# Fitting a minibinder to a TscA antitoxin

How does a small protein grip a surface where acidic side chains lie among hydrophobic ones, spread over both helices and strands? Covering the greasy parts is favorable, but covering a charge strips away water that a polar partner must replace. This is the problem posed by the TscA family antitoxin of a type II toxin-antitoxin system from Mammaliicoccus lentus.

Target sequence: MDKHLKMKVSRVTEHLDKVVTNIEDCRTHYNIVTELGVTTEQYLEKVIQYISTSLRNVYFELEHESDDYQVINEVLKVLGTSLENKKESYQVTVLDVDGQHDEIESREQFLCGILEWAFNYIIENIDLEDYTECTS

Starting minibinder, 77 residues: MSLSIFLDRRGRIVAVVRSRRVLERVKRLLLRLVKEFRFRVRIFDDPDDGERFRVVVYDIESEEDYETVRIRLRSLQ

This is the structural model for those sequences.
Amino acid sequence: MDKHLKMKVSRVTEHLDKVVTNIEDCRTHYNIVTELGVTTEQYLEKVIQYISTSLRNVYFELEHESDDYQVINEVLKVLGTSLENKKESYQVTVLDVDGQHDEIESREQFLCGILEWAFNYIIENIDLEDYTECTS
Amino acid sequence: MSLSIFLDRRGRIVAVVRSRRVLERVKRLLLRLVKEFRFRVRIFDDPDDGERFRVVVYDIESEEDYETVRIRLRSLQ
């Protein structure tokens, strides 16, 4: 993708990084909820909506056969599904030394996982750190 | 296509599995490995498809163990 699109995606990943970092740091997580006056679930849904809109703007400018298009398309599908599939709880299969068992995660935990996945999927599969080509 | 593996920023192995048959093979492998390397695994079903699974391997104690687990997972690709 060209430089201006990489900059847009890079700004999206910076936002995702801040959200994911705050969620993983339990001590700062509550500050976001308190300052905005919303539930954590509501906040995370708003973040997903914002990220989806921002990525859609990039998506419509990408070549349809490109690897970057496919990566962005996959992220948009997962983000959209996360908003449409509202449940109070989600079953998670866990494997550990004691074998296989199930755990339940809340929608808040589910959305956190989706955002963390989206961040990591983008940075692993799109080259955002090579701006040297942009000077040409 | 049925199994994609990448590393996340937190040092966890993430696999996207698009076949229940392949998922069962991944589960059997990881159940053997957790006893040896004492890591944990979480497997998330895609609620809309039922044929897409996200597998996250975390709490790997050392970089050497991490690479061993990653190589073993790649053997299923």
């Amino acid at each position: 993708m060209d430089k201006h699109l990489k900059m847009k995606v890079s700004r999206v990943t910076e936002h995702l990084d801040k959200v994911v970092t705050n969620i993983e740091d339990c001590r700062t997580h509550y500050n976001i909820v308190t300052e905005l006056g919303v539930t954590t679930e509501q906040y995370l849904e708003k973040v997903i909506q914002y990220i989806s809109t921002s990525l859609r703007n990039v998506y419509f400018e990408l070549e349809h056969e490109s690897d970057d298009y496919q990566v962005i398309n996959e992220v948009l599908k997962v983000l959209g599904t996360s908003l449409e599939n509202k449940k109070e709880s989600y079953q998670v299969t866990v494997l550990d030394v004691d074998g296989q068992h199930d755990e339940i995660e809340s929608r808040e935990q589910f959305l956190c996982g989706i955002l963390e996945w989206a961040f990591n999927y983008i940075i692993e599969n799109i080259d955002l750190e090579d701006y040297t080509e942009c000077t040409s | 296509m049925s199994l994609s593996i990448f590393l996340d920023r937190r040092g966890r192995i993430v696999a996207v599995v698009r076949s229940r048959r392949v998922l069962e093979r991944v589960k059997r492998l990881l159940l053997r490995l957790v006893k040896e390397f004492r890591f944990r695994v979480r497997i998330f079903d895609d609620p809309d498809d039922g044929e897409r699974f996200r597998v996250v391997v975390y709490d790997i104690e050392s970089e050497e163990d991490y690479e061993t687990v990653r190589i073993r997972l790649r053997s299923l690709q």

All structures and outcomes here come from comparing computed models, not from measurement. Each step alters the working design, the best binder so far. Substitutions are always in the binder, and the partners a binder residue touches are always in the target.

## Step 1

Binder F6 lies against target N120, Y121 and E124, and D8 touches N120 near the like charge of E116. Binder R40 and R52 form salt bridges with E103 and E74, respectively. Should we expect F6->E + D8->M + R40->H + R52->K to boost binding?

Result: No, expect a large decline. The model cannot place this variant reliably, so its contacts are unknown. A carboxylate replacing a ring beside target E124 is a plausible cause, but no substitution is isolated. The starting design stays.

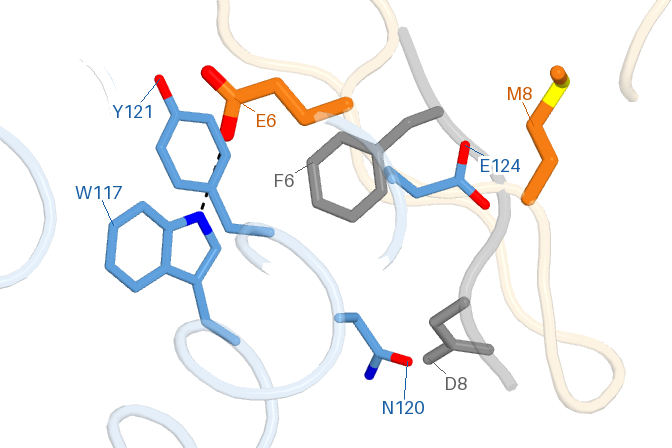
F6->E and D8->M near target W117, N120, Y121 and E124, with old side chains gray, new ones orange and target residues blue. Dashes in these pictures mark polar contacts in a single prediction; the description keeps to bonds found in a majority of the models.

## Step 2

Binder I43 pairs its backbone with target T93 and touches L95, while F44 covers V92 and E105. Binder D8 and R52 still meet N120 and E74. Is D8->Q + I43->S + F44->L + R52->L deleterious to binding?

Result: Yes, it is predicted to be severely deleterious, and is dropped. The binder shifts, with both new leucines reaching target F110. Binder S43 keeps the backbone bond but loses L95, Q8 only grazes N120, and L52 cannot bridge to E74. The new hydrophobic contacts apparently fail to repay these losses.

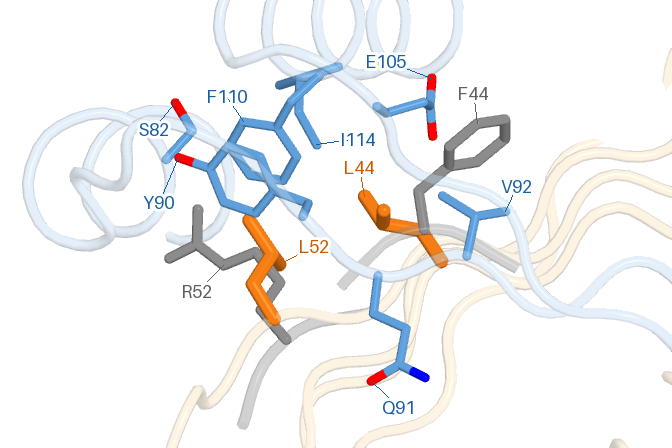
R52->L and F44->L, with the old binder laid onto the new pose, near target S82, Y90, V92, E105, F110 and I114.

## Step 3

P47, in a binder loop, rests against target N85. Does P47->S strengthen binding?

Result: Yes, predicted binding strengthens, and S47 joins the working design. The serine only brushes target T81 and N85, but binder D46 gains a backbone hydrogen bond to N85 and D48 a salt bridge with K87. Removing the rigid proline may let these neighbors settle into better positions.

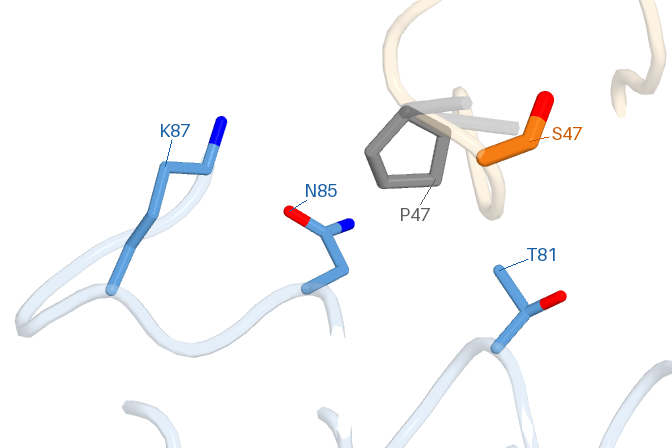
P47->S beside target T81, N85 and K87.

## Step 4

R12, on the binder's second strand, forms a salt bridge with target E116. Should R12->Y be considered a downgrade?

Result: No, it is modelled as essentially a lateral move, and R12 stays. Tyrosine finds no lasting contact, which suggests that the bridge is dispensable in this particular variant.

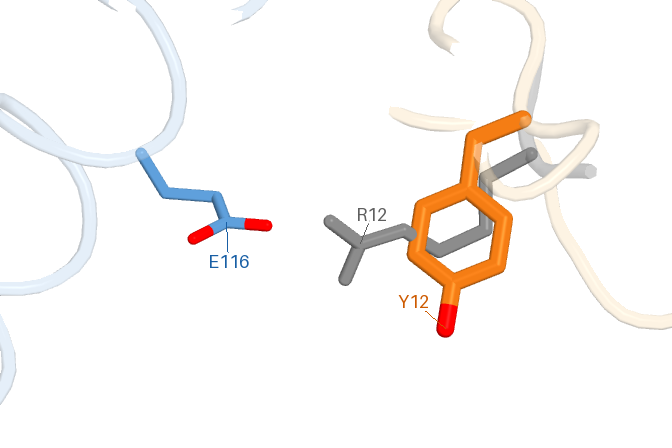
R12->Y beside target E116.

## Step 5

D8, on the binder's first strand, sits against target N120. If we make D8->S, do we lose affinity?

Result: Yes, computed affinity falls, so D8 remains. Serine hydrogen-bonds to target E116, while binder R10 loses its salt bridge to that residue. Aspartate may help position the adjoining arginine loop, although contacts gained elsewhere make the explanation uncertain.

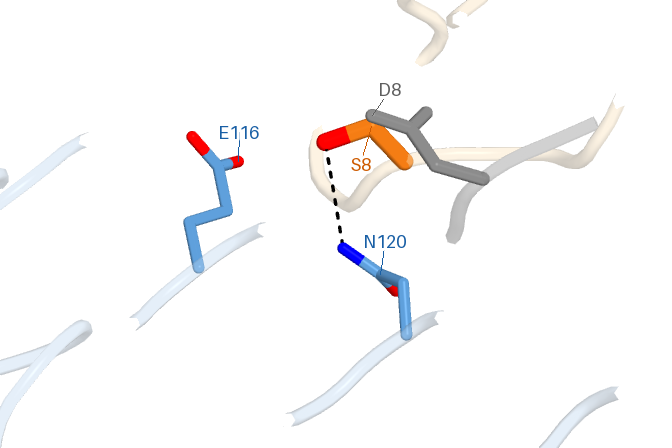
D8->S near target E116 and N120.

## Step 6

Binder loop residues R10 and R52 pair with target E116 and E74, and R52 also leans on V78. Does R10->Y + R52->N hurt or help binding?

Result: It hurts predicted binding, and both arginines stay. Y10 touches target E116 without offsetting its charge, N52 scarcely reaches E74 or V78, and binder D46 loses its bond to N85. Lost charge pairing is a likely cause, though the blame cannot be divided.

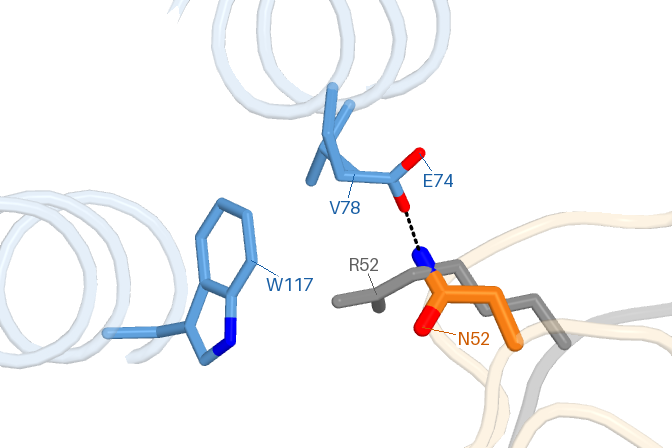
R52->N near target E74, V78 and W117.

## Step 7

V41, on the binder's third strand, touches target L95 and hydrogen-bonds to it backbone to backbone. Should we expect V41->A to boost binding?

Result: No, expect little change. Alanine preserves both interactions, probably because strand pairing here depends mainly on the backbone. The working design keeps V41.

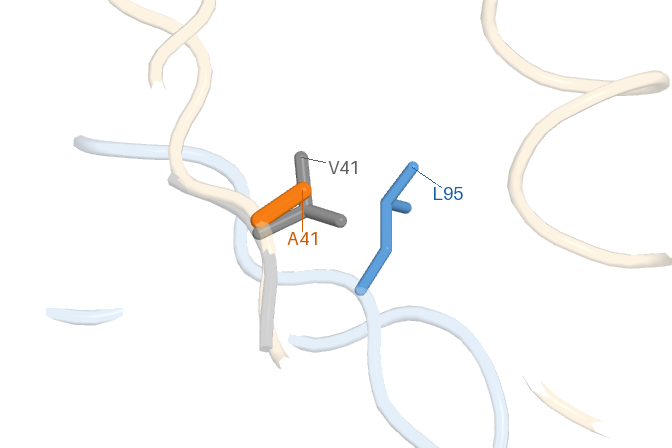
V41->A beside target L95.

## Step 8

On the binder's first two strands, L7 makes only glancing contact with target E124, as does V14 with W117. Is L7->V + V14->W deleterious?

Result: No, it is predicted to be advantageous, and both are carried forward. V7 remains marginal, whereas W14 lies across target E116 and W117. Binder R9 trades its contacts with F119 and N120 for a salt bridge with E124. The broad indole probably covers helix surface that valine cannot reach, although this step does not separate the substitutions.

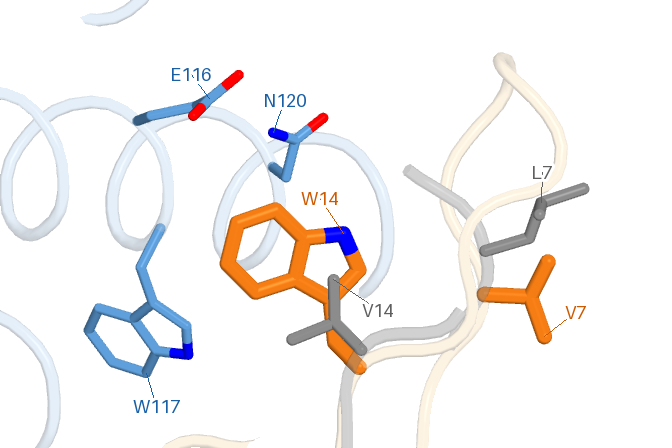
V14->W and L7->V near target E116, W117 and N120.

## Step 9

K27, on the binder's first helix, hydrogen-bonds to target Q100, and F44 on the third strand covers V92 and E105. Does K27->V + F44->A strengthen binding?

Result: No, modelled binding stays about the same, and neither is adopted. V27 meets target L95, while A44 hardly reaches V92. Either both changes matter little, or a gain cancels a loss.

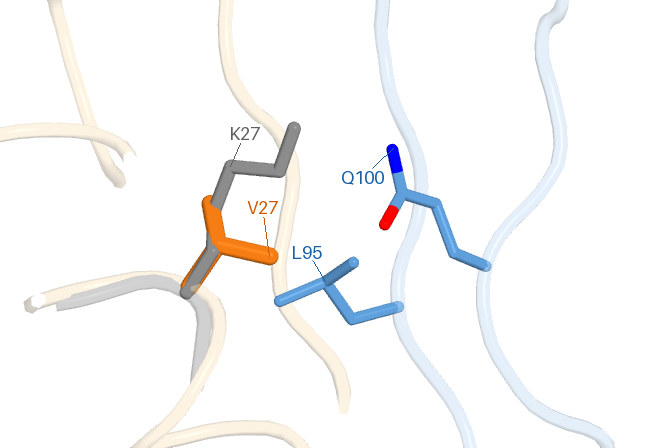
K27->V near target L95 and Q100.

## Step 10

Binder D8 touches target N120, W14 covers E116 and W117, V34 meets D96, and R52 engages E74 and V78. Is D8->R + W14->V + V34->A + R52->F a downgrade from the working design?

Result: Yes, a large predicted downgrade, and it is discarded. R8 and A34 keep their partners, but V14 only skims the target helix, and F52 retains V78 without the E74 bridge. Binder R9 also loses its bridge to E124. Giving up both the indole and these charge pairs plausibly explains the fall.

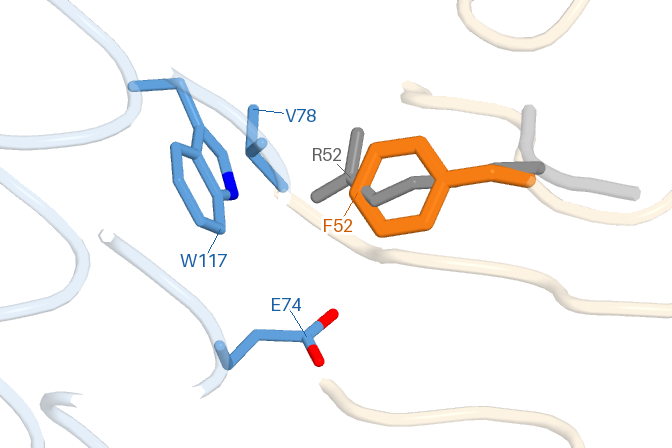
R52->F near target E74, V78 and W117.

## Step 11

Binder loop residue D48 forms a salt bridge with target K87. If we make D48->P, do we lose affinity?

Result: No, predicted affinity is kept. Proline nestles against target N85, which may offset the missing bridge. With no clear gain, the working design is unchanged.

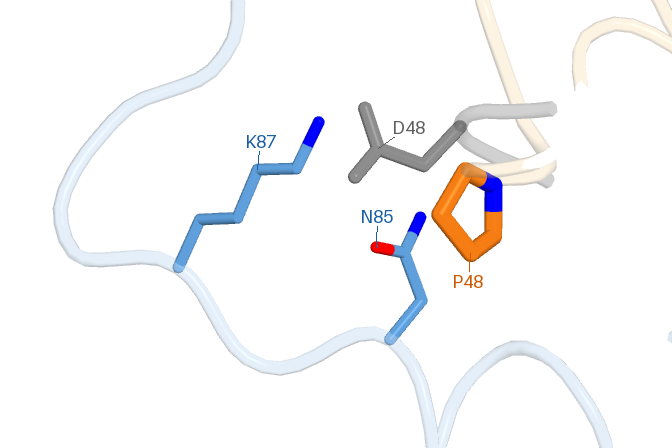
D48->P near target N85 and K87.

## Step 12

Binder W14 spans target E116 and W117. Does W14->Y hurt or help?

Result: It hurts computed binding, so W14 stays. Tyrosine keeps target W117 and adds a hydrogen bond to N120, but gives up E116, and binder R9 loses its bridge to E124. The larger ring surface seems to be worth more here than an added polar bond.

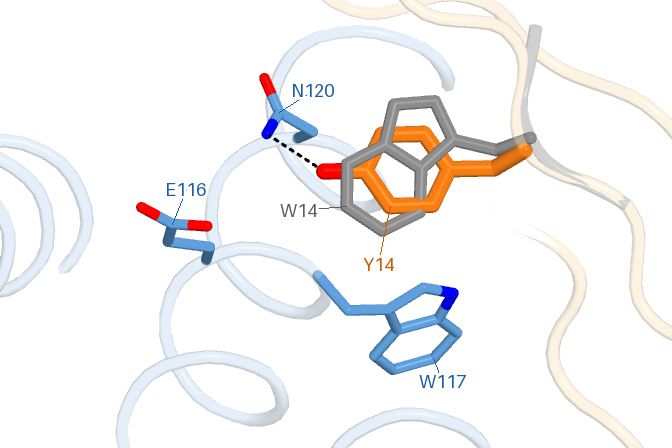
W14->Y near target E116, W117 and N120.

## Step 13

Binder R12 still pairs with target E116, now alongside binder W14. Should we expect R12->Q to boost binding?

Result: No, expect a decline, and R12 is retained. Glutamine hardly contacts target E116, and the bridge from binder R9 to E124 disappears. Tyrosine gives up E116 without penalty in step 4, so lost charge alone is an incomplete explanation. The replacement itself or the changed surroundings may matter.

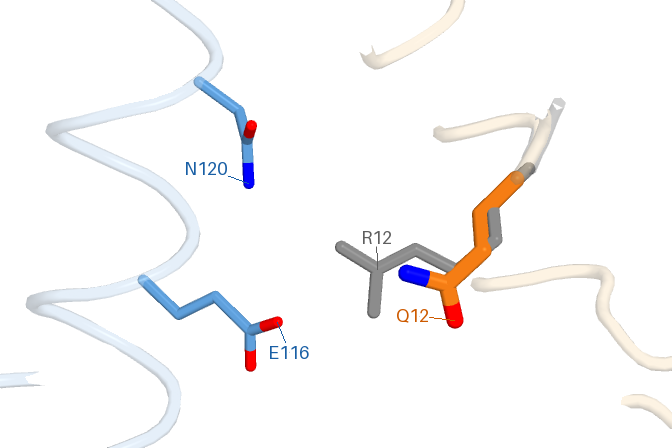
R12->Q near target E116 and N120.

## Step 14

Binder strand residues V16 and D45 lightly touch target W117 and N85, respectively. Binder K27 hydrogen-bonds to Q100, and D48 pairs with K87. Is V16->T + K27->V + D45->E + D48->P deleterious?

Result: No, it is modelled as advantageous, and all four enter the working design. V27 rests on target L95 and P48 on N85, while binder R9 gains a backbone hydrogen bond to E124. T16 and E45 remain peripheral. V27 and P48 both appear in earlier neutral variants, so the contacts do not reveal which change brings the gain.

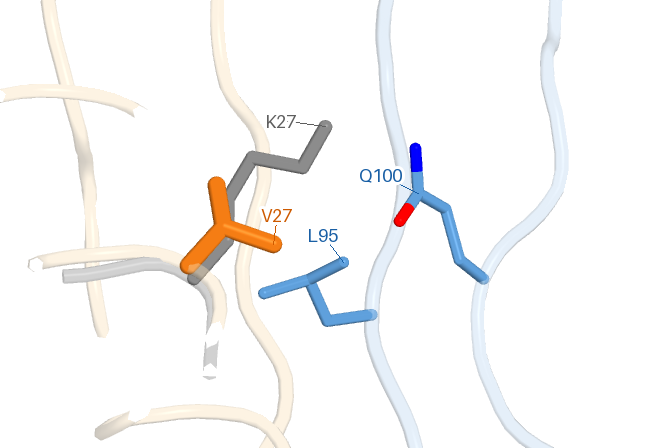
K27->V beside target L95 and Q100.

## Step 15

Binder R42 stretches over target V92 and V94 and pairs with E103. Binder D46 touches I114 and has a backbone hydrogen bond to N85. Does R42->L + D46->Q strengthen binding?

Result: No, predicted binding gets weaker, and the pair is set aside. Leucine keeps the valine contacts but loses the bridge. Glutamine reaches target V78, I114 and W117 but leaves N85, and binder F6 loses W117. The original polar links may hold the binder in a better position.

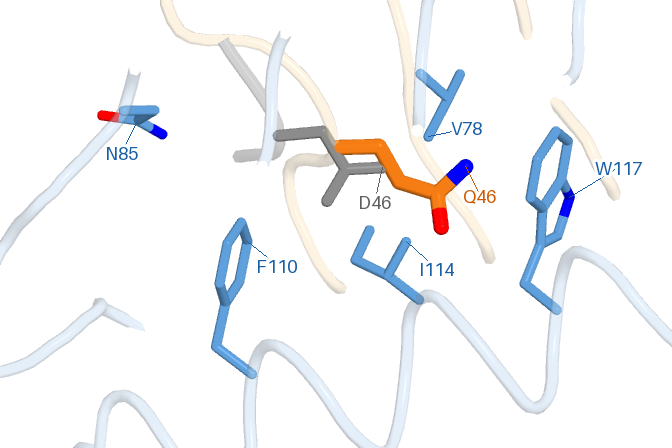
D46->Q among target V78, N85, F110, I114 and W117.

## Step 16

Binder R12 and R18 bridge to target E116 and E74, L30 touches L95, and F44 covers V92 and E105. Should R12->G + R18->Q + L30->E + F44->I count as a downgrade?

Result: Yes, a computed downgrade, so none is kept. G12 has no stable partner, Q18 hydrogen-bonds to target E74, E30 mostly leaves L95, and I44 meets V92 and F110. Removing positive charges and adding a carboxylate beside leucine probably suits this acidic, partly greasy surface poorly.

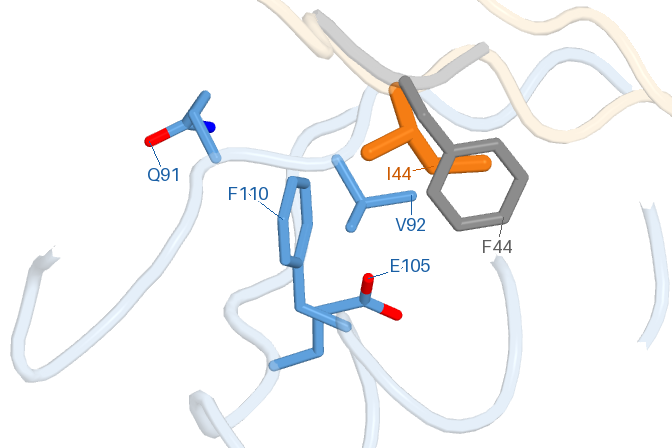
F44->I near target Q91, V92, E105 and F110.

## Step 17

Binder R18 pairs with target E74, while S47 sits at the fringe of T81 and N85. If we make R18->K + S47->M, do we lose affinity?

Result: No, affinity is expected to hold, and the working design stays as it is. Lysine preserves the bridge. Methionine reaches target K77, V78 and T81, but binder D46 and P48 lose their hold on N85, perhaps an even trade.

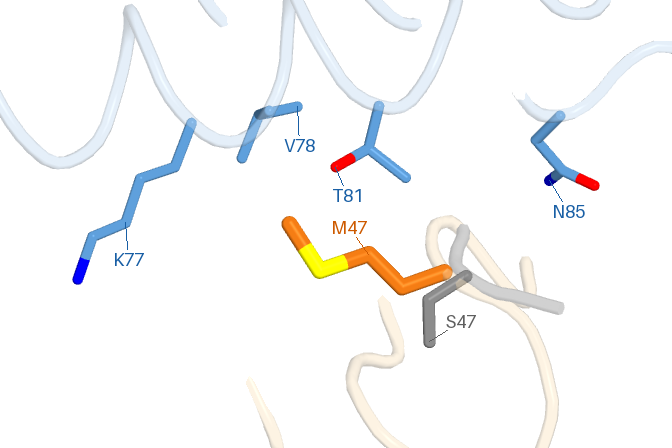
S47->M near target K77, V78, T81 and N85.

## What this target wants

The best design overall comes from step 14 and carries L7->V + V14->W + V16->T + K27->V + D45->E + P47->S + D48->P. It is predicted to bind far better than the start, with a confidently modelled interface.

Final sequence: MSLSIFVDRRGRIWATVRSRRVLERVVRLLLRLVKEFRFRVRIFEDSPDGERFRVVVYDIESEEDYETVRIRLRSLQ

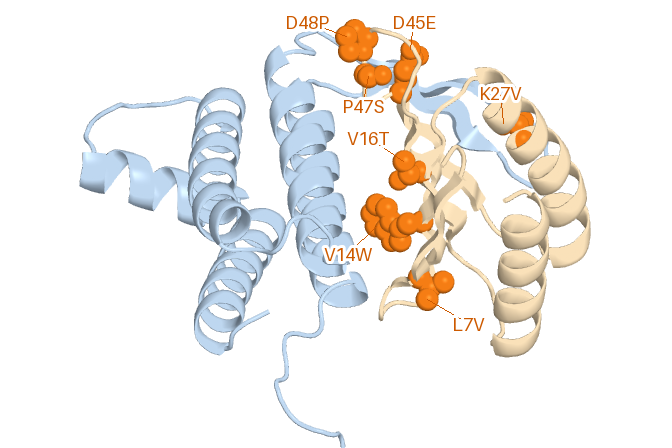
The final complex, with the target pale blue, the binder pale orange and side chains that differ from the start as orange spheres.

The predictions favor a binder strand whose positions 41 and 43 pair with the backbone of target L95 and T93, with hydrophobic binder residues V27, L30, L31 and I43 gathered around L95. On the target helix bearing W117, they favor aromatic cover from binder F6 and W14, with tryptophan ahead of tyrosine at 14. Aspartate is preferred to serine at binder position 8, and serine to proline at 47, in the loop that meets target N85.

Around this core, the favored design sets binder arginines against target glutamates: R9 with E124, R12 with E116, R42 with E103, and R18 and R52 with E74. Every variant replacing R52 fares worse, though always with other substitutions present. The models tolerate alanine at 41 and, within paired changes, alanine at 44 or lysine at 18. They disfavor shrinking W14, removing several positive charges together and, less certainly, putting carboxylates at hydrophobic binder positions 6 and 30.